# Nanobody mutations at a helical site on FliT

The site on the Bacillaceae flagellar protein FliT posed a mixed chemical problem. Its helices presented a phenylalanine and aliphatic side chains among acidic and basic residues, so a binder had to cover nonpolar surface while leaving the nearby charges paired or solvated.

Target sequence: MDLIEQLVFCSERLLAVLQHPVDERDKQVAKVEHLLAEREKIISRLKEQSCENVNRQKAEKIVEMERDIQQGLFRLYESIKADWERWHQKRRLQRSYQNTFAYVETYDGRFYDKRK

Starting nanobody sequence: EVQLVESGGGLVKPGGSLRLSCAASGFTISDKLTAWFRQAPGKEREFVSAISTLGATRYADSVKGRFTISRDNAKNSLYLQMNSLRAEDTAVYYCAAESPDSVNGLEPDDYDYWGQGTLVTVSS

Predicted starting complex, target first:
Amino acid sequence: MDLIEQLVFCSERLLAVLQHPVDERDKQVAKVEHLLAEREKIISRLKEQSCENVNRQKAEKIVEMERDIQQGLFRLYESIKADWERWHQKRRLQRSYQNTFAYVETYDGRFYDKRK
Amino acid sequence: EVQLVESGGGLVKPGGSLRLSCAASGFTISDKLTAWFRQAPGKEREFVSAISTLGATRYADSVKGRFTISRDNAKNSLYLQMNSLRAEDTAVYYCAAESPDSVNGLEPDDYDYWGQGTLVTVSS
């Protein structure tokens, strides 16, 4: 089983959706939510295996992709906010955004700022 | 328009190697998720390997370690290097490019564009 290969592939699919033009915002959001859910399943399985051997190049790629994903999610969130001037109470991607719930578990005890 | 043309299939003995090529036209190969699928006689079309727009690769468990997907952007082509071939690798191999609506790229329904296929026969 190659969970690292799955993580890299899933992460690149997620990046493509975040970085490429899409036909409609709703379709983009649905794809992002699906891919985030799939990515979380892979990460959970990796944590269960613990201490796996990951070569340096793949580890560096995974870290870089995580940074780019966080940036893409932030840009998507900002785009949604810009479209809704008055009020909006949408929380569909809340666990990925800068509110109180960091969707990436980090040891950083401060608020996570994912701006570019 | 978008076209995919496979080549390189043939007859090979078990343990042998073969390299499939897929020439793309009508789009830039690195702009889409591209993949190889195969269909053995009497079976459903199954995923073999994919390469994403950013270069990440995915392989079916049955071919991992034996097959290598790659692309050459200058030639606008996708490749499948098949080593250590087995009788069960006998199939028609198809090159495919993703649908705009695709999400994960592991199912035939994730792909809109297909080549005509190239036959690979592994027989002693």

All structures and binding outcomes here were predicted in silico, not measured. Residues were numbered sequentially along each chain, without an antibody numbering scheme. Each mutant was made from and compared with the template, the best design up to that point.

In the starting model, the binder's CDR2 lay along target Glu5, Val8, Phe9 and Glu12, and CDR1 reached target Phe9 and Arg13. CDR3 formed salt bridges with target Arg13 and Lys27 and extended to target Lys31, His34 and Leu35.

## CDR2 and the neighbouring loops

S52F/Y59P was predicted to weaken binding. In CDR2, Ser52 had hydrogen-bonded to target Glu12, and the Tyr59 backbone to target Glu5. The mutant could not be placed reliably. Phenylalanine lacks a hydroxyl and proline a backbone NH, so either mutation may have removed a polar anchor.

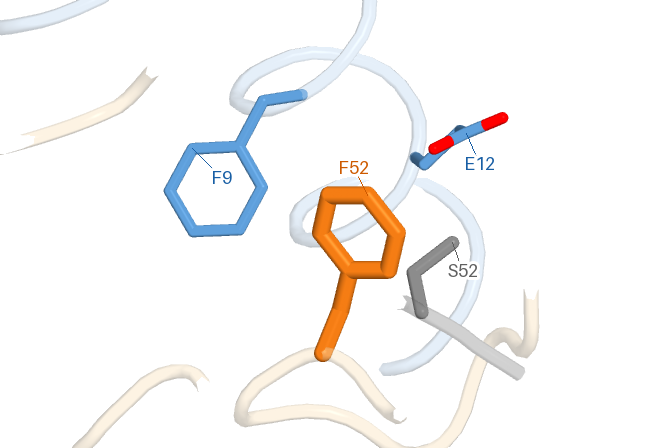
S52F beside target Phe9 and Glu12, with the old side chain gray, the new one orange and target residues blue. Here and below, any dashes link polar atoms that lie close in one sampled model; the description keeps to bonds found in a majority of the models.

S52T/N104D was predicted to strengthen binding and became the template. Binder Thr52 kept the hydrogen bond to target Glu12 and, with its extra methyl group, nestled against target Phe9, Glu12 and Arg13. In CDR3, Asn104 had only grazed the target, whereas Asp104 rested on target His34 and hydrogen-bonded to it. Binder Val103 also gained contact with target Lys31. Either mutation, or both, could have supplied the benefit.

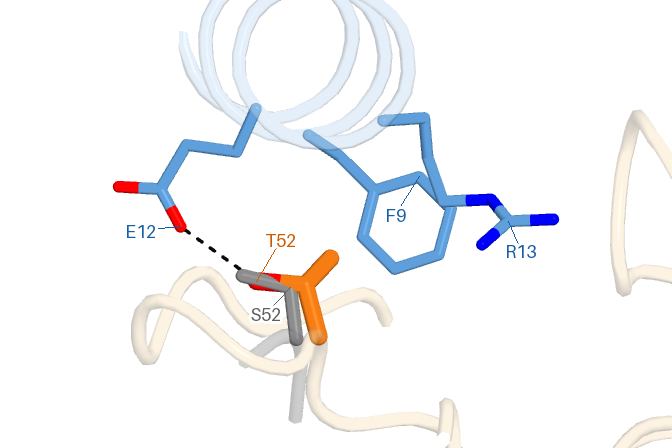
S52T beside target Phe9, Glu12 and Arg13.

With T52R/R58N, predicted affinity decreased sharply, and no dependable binding mode emerged. In CDR2, Arg58 had lain across target Gln6 and Phe9, a reach that asparagine probably could not match. Arginine at binder position 52 may also have been crowded, or repelled by target Arg13.

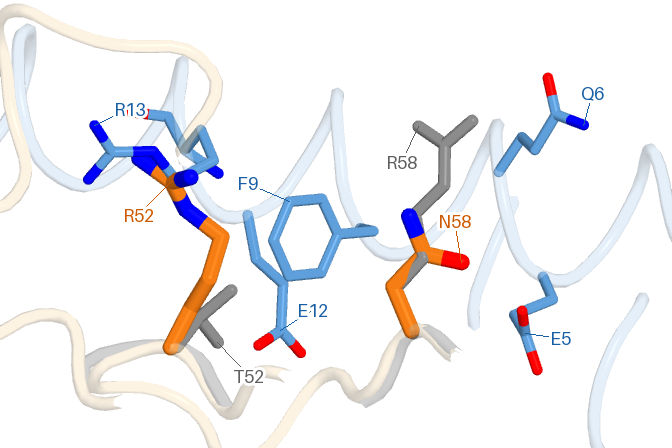
T52R/R58N laid onto the template's pose, with target Glu5, Gln6, Phe9, Glu12 and Arg13.

D101Y/D104Q was predicted to be very harmful. These CDR3 aspartates had supplied a salt bridge to target Lys27 and a hydrogen bond to target His34, respectively, and the mutant's placement was uncertain. Binder Asp101 had also sat near the like-charged target Asp23, but any relief of that repulsion was apparently outweighed.

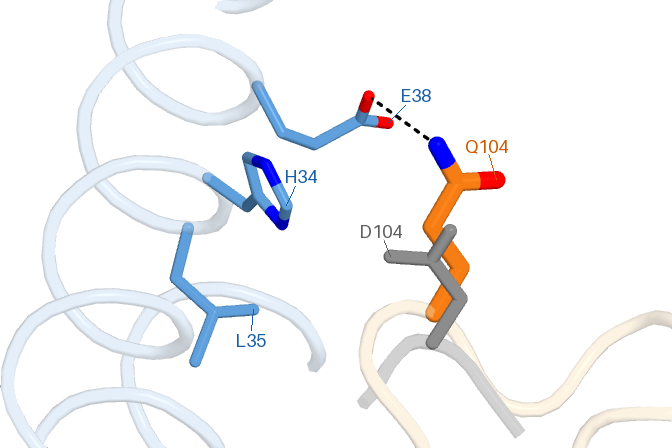
D104Q beside target His34, Leu35 and Glu38.

L33Y/T57E was predicted to weaken binding greatly, leaving no well-defined complex. Leu33 of CDR1 had fitted against target Phe9 and Arg13, where tyrosine may have been too large. Thr57 of CDR2 had only brushed target Glu5 and Phe9, but glutamate there could have been repelled by the former.

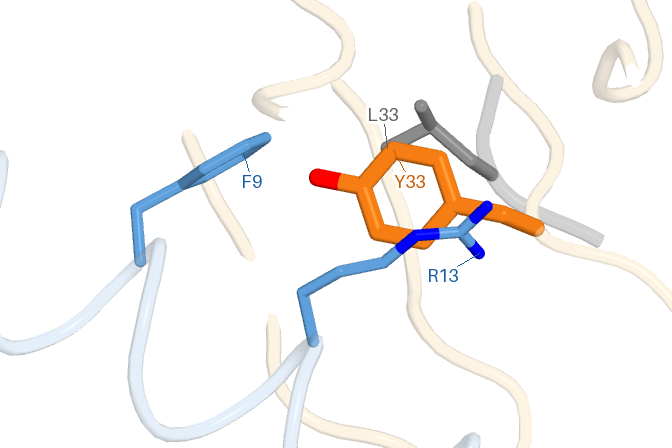
L33Y beside target Phe9 and Arg13.

For T52V/D101G, predicted affinity decreased steeply, and the binder's orientation was unresolved. Valine resembles threonine in shape but lacks the hydroxyl for bonding to target Glu12, while glycine cannot form a salt bridge with target Lys27. The cost could not be divided between them.

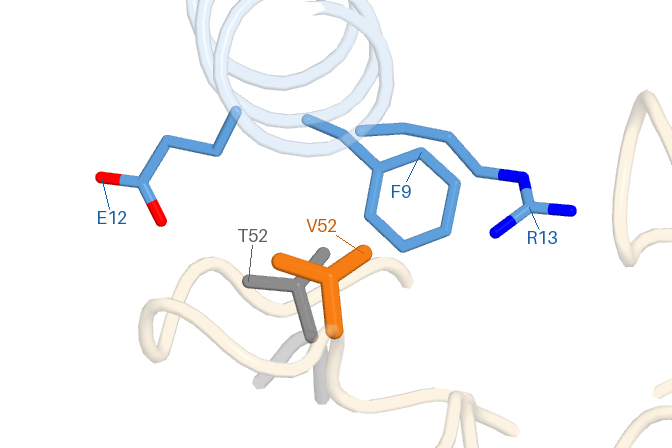
T52V beside target Phe9, Glu12 and Arg13.

## The loop margins and the nonpolar contacts

D112A was predicted to be helpful and was carried forward. Neither aspartate nor alanine at this position, near the end of CDR3, made persistent contact with FliT, so the contacts did not explain the gain.

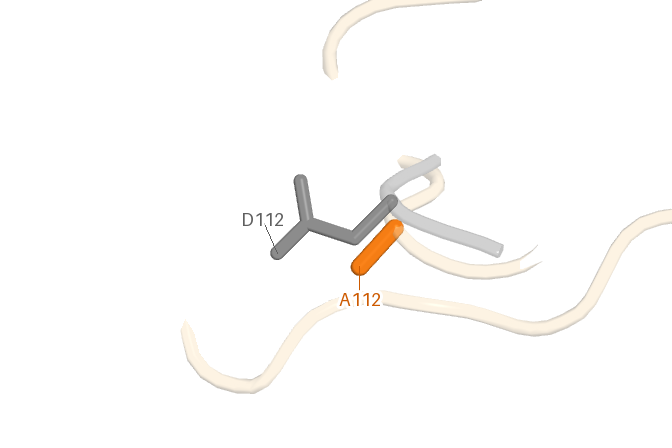
D112A, with no target residue near enough to be drawn.

A56N was predicted to weaken binding severely. Ala56 of CDR2 had sat against target Val8, Phe9 and Glu12, with a backbone hydrogen bond to that glutamate. The asparagine mutant had no reliable docking geometry, suggesting that this spot could not accommodate a larger, polar side chain.

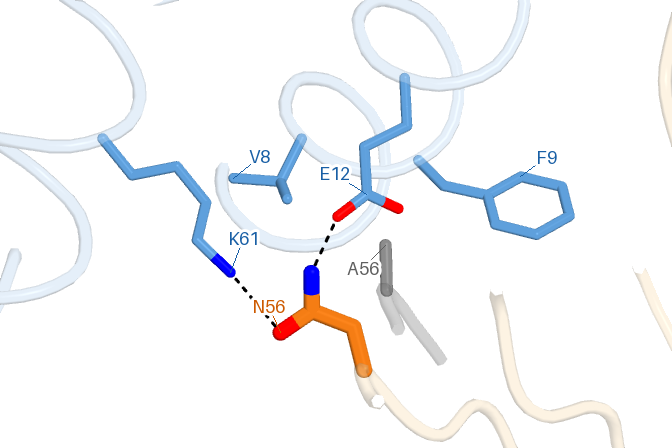
A56N beside target Val8, Phe9, Glu12 and Lys61.

T52Y/R58L was predicted to be highly harmful. Both original CDR2 residues had helped cover target Phe9, and the model could not settle on a complex without them. Tyrosine was probably too bulky to reproduce threonine's bond to target Glu12, and leucine may have fallen short of target Gln6.

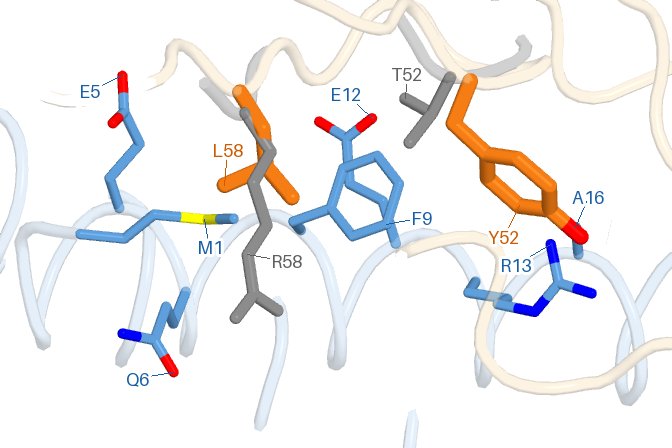
T52Y/R58L with target residues including Gln6, Phe9, Glu12 and Arg13.

R58N/V103Q brought a large decrease in predicted affinity, with no trustworthy structure. Val103 of CDR3 had leaned on target Lys31, His34 and Leu35 while its backbone hydrogen-bonded to target Arg13. A polar amide may have suited that niche poorly, although shortening binder Arg58 could also have been responsible.

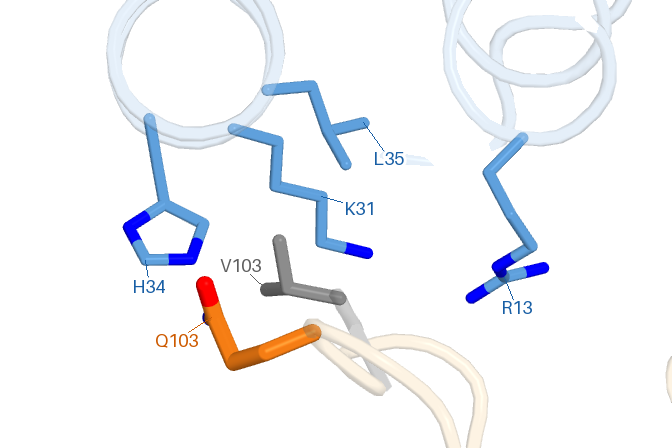
V103Q laid onto the template's pose, with target Arg13, Lys31, His34 and Leu35.

A50W/R58Y was predicted to weaken binding greatly. Ala50 and Arg58 of CDR2 had both touched target Phe9, yet offering that ring aromatic partners produced no convincing complex. Tryptophan may have overfilled the space occupied by alanine's methyl group, but its effect was not isolated.

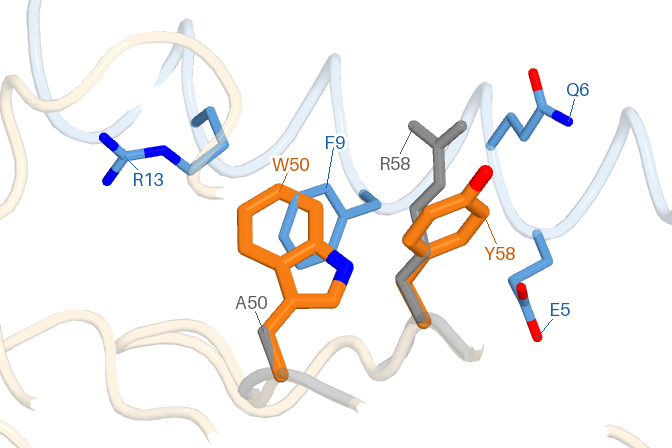
A50W/R58Y laid onto the template's pose, with target Glu5, Gln6, Phe9 and Arg13.

I29V was predicted to be harmless but offered no clear gain, and the template kept isoleucine. This CDR1 position had no lasting target contact before or after, consistent with its tolerance of a slightly smaller aliphatic side chain.

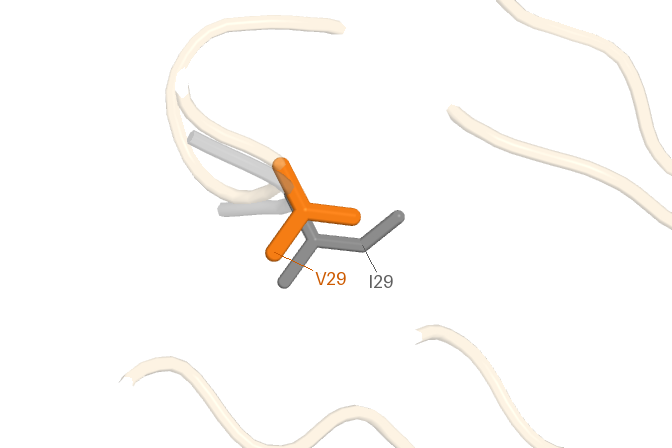
I29V, with no target residue within drawing range.

With V103E, predicted affinity decreased sharply. The modelled binder adopted a different pose, in which a backbone hydrogen bond from its Glu103 to target His88 replaced valine's contacts with target Arg13, Lys31, His34 and Leu35. Burying a carboxylate in the original, partly nonpolar niche was probably too costly, despite the basic residues nearby.

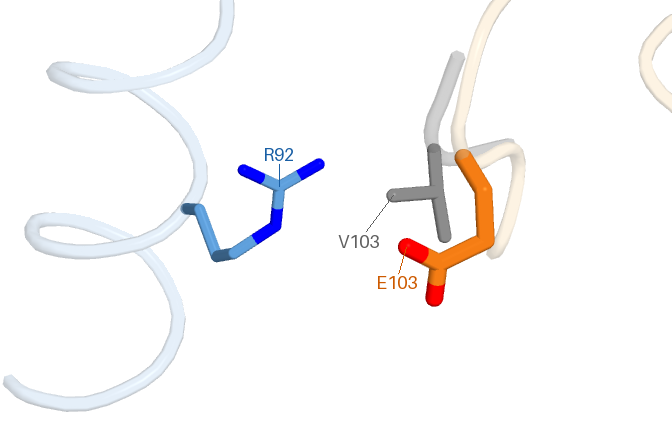
V103E with target Arg92, the template laid onto the mutant's pose.

## CDR3 and the surroundings of target Phe9

S99G/D109S was predicted to strengthen binding, and both mutations entered the template. Neither CDR3 position engaged FliT consistently in either form. A change in loop conformation or net charge was possible, but the contacts offered no explanation.

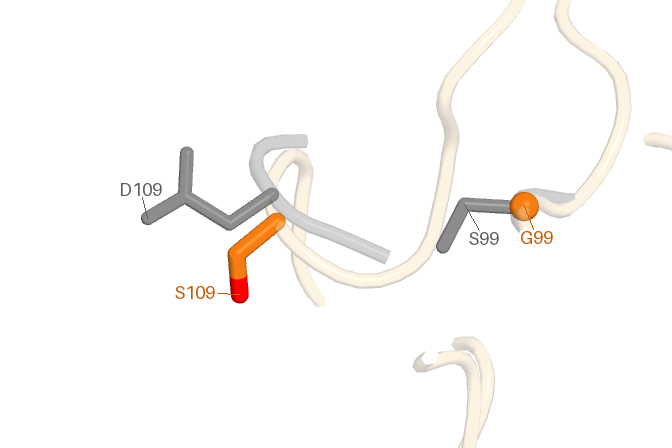
S99G/D109S, with no target residue close enough to be shown.

L33R/A50M was predicted to be very harmful. Binder Leu33 and Ala50 had provided nonpolar surface for target Phe9, and the mutant could not be positioned with any certainty. Arginine would have brought positive charge close to target Arg13, while methionine may have crowded the phenyl ring.

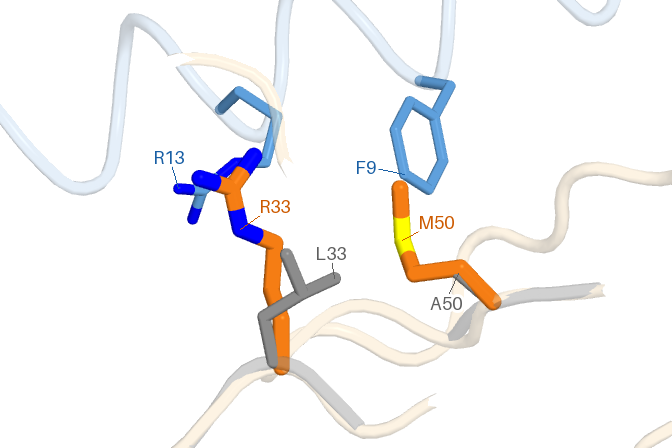
L33R/A50M laid onto the template's pose, with target Phe9 and Arg13.

P100T left predicted affinity essentially unchanged and was not adopted. Both proline and threonine at this CDR3 position hydrogen-bonded to target Lys31 through the backbone, which probably made the side chain less important.

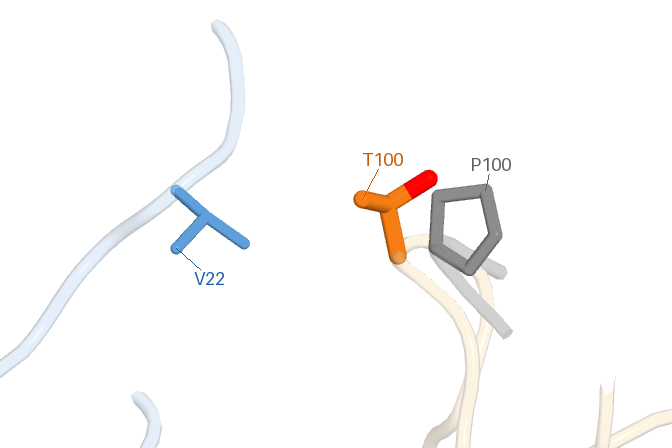
P100T beside target Val22.

R58Y was predicted to weaken binding severely. Binder Tyr58 still met target Phe9 but exchanged target Gln6 for Met1 and Val8, and hydrogen-bonded to target Glu12. Binder Phe47 and Asp61 also reached target Met1. However, binder Ala50 lost its packing against target Phe9, binder Thr52 and Leu54 lost theirs against target Glu12, and binder Asp61 approached the like-charged target Glu5. The new contacts apparently did not repay this disruption, and R58Y alone could have accounted for the A50W/R58Y result.

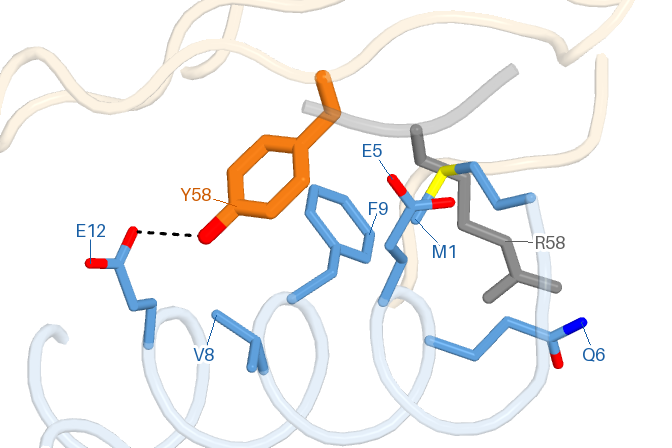
R58Y beside target Met1, Glu5, Gln6, Val8, Phe9 and Glu12.

For D101I/D104N, predicted affinity decreased greatly. Binder Ile101 lost the salt bridge to target Lys27 and found no stable partner, while binder Asn104 gave up target His34 and merely skimmed target Phe9. Further away, the backbone bonds from binder Gly55 and Tyr59 to target Glu12 and Glu5 disappeared, as did the packing of framework Lys64 against target Asp2. One or both aspartates may therefore have helped seat the whole binder.

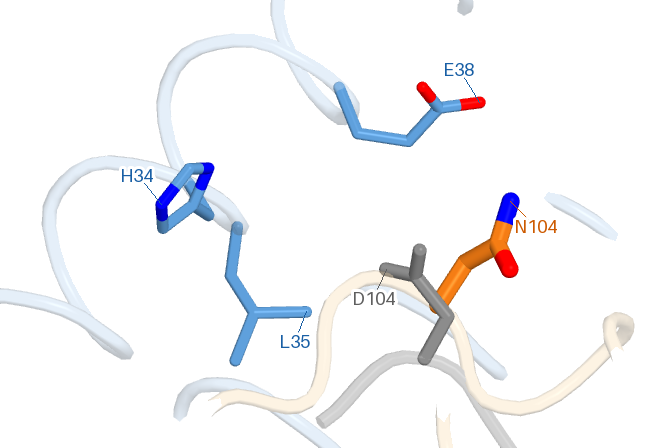
D104N beside target His34, Leu35 and Glu38.

## The whole interface

The best design carried S52T/S99G/N104D/D109S/D112A. It was predicted to bind far more strongly than the starting nanobody, and its interface was modelled with confidence.

Final nanobody sequence: EVQLVESGGGLVKPGGSLRLSCAASGFTISDKLTAWFRQAPGKEREFVSAITTLGATRYADSVKGRFTISRDNAKNSLYLQMNSLRAEDTAVYYCAAEGPDSVDGLEPSDYAYWGQGTLVTVSS

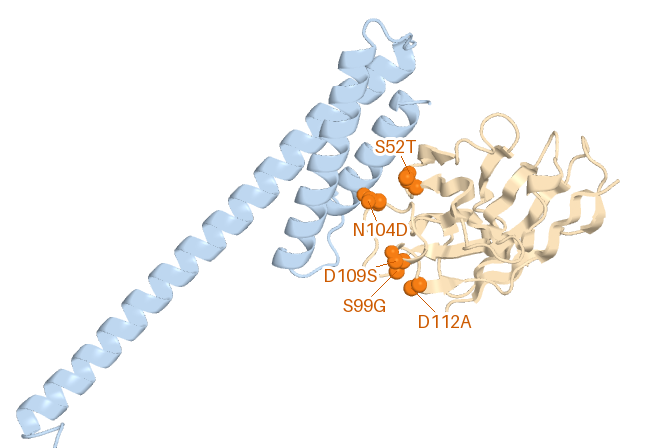
The final complex, with FliT pale blue, the binder pale orange and side chains that differ from the start as orange spheres.

The predictions favored compact nonpolar side chains around target Phe9, namely binder Leu33, Ala50 and Ala56, together with the long Arg58. At binder position 52 they favored a small hydroxyl-bearing residue able to bond to target Glu12, threonine in the best design. In CDR3 they favored nonpolar Val103 against target Lys31, His34 and Leu35, flanked by Asp101 for target Lys27 and Asp104 for target His34. Salt bridges from binder Glu98 to target Arg13, and from binder Lys64 to target Asp2 and Glu5, were also present but went untested.

The clearest mutations to avoid, each predicted to be very harmful alone, were asparagine at binder position 56, tyrosine at 58 and glutamate at 103. Bulky residues at 33, 50 or 52 and loss of the aspartates at 101 or 104 were also disfavored, although only in double mutants. The predictions favored keeping the contacting residues close to their original size, while CDR3 positions away from the target left room for further gains.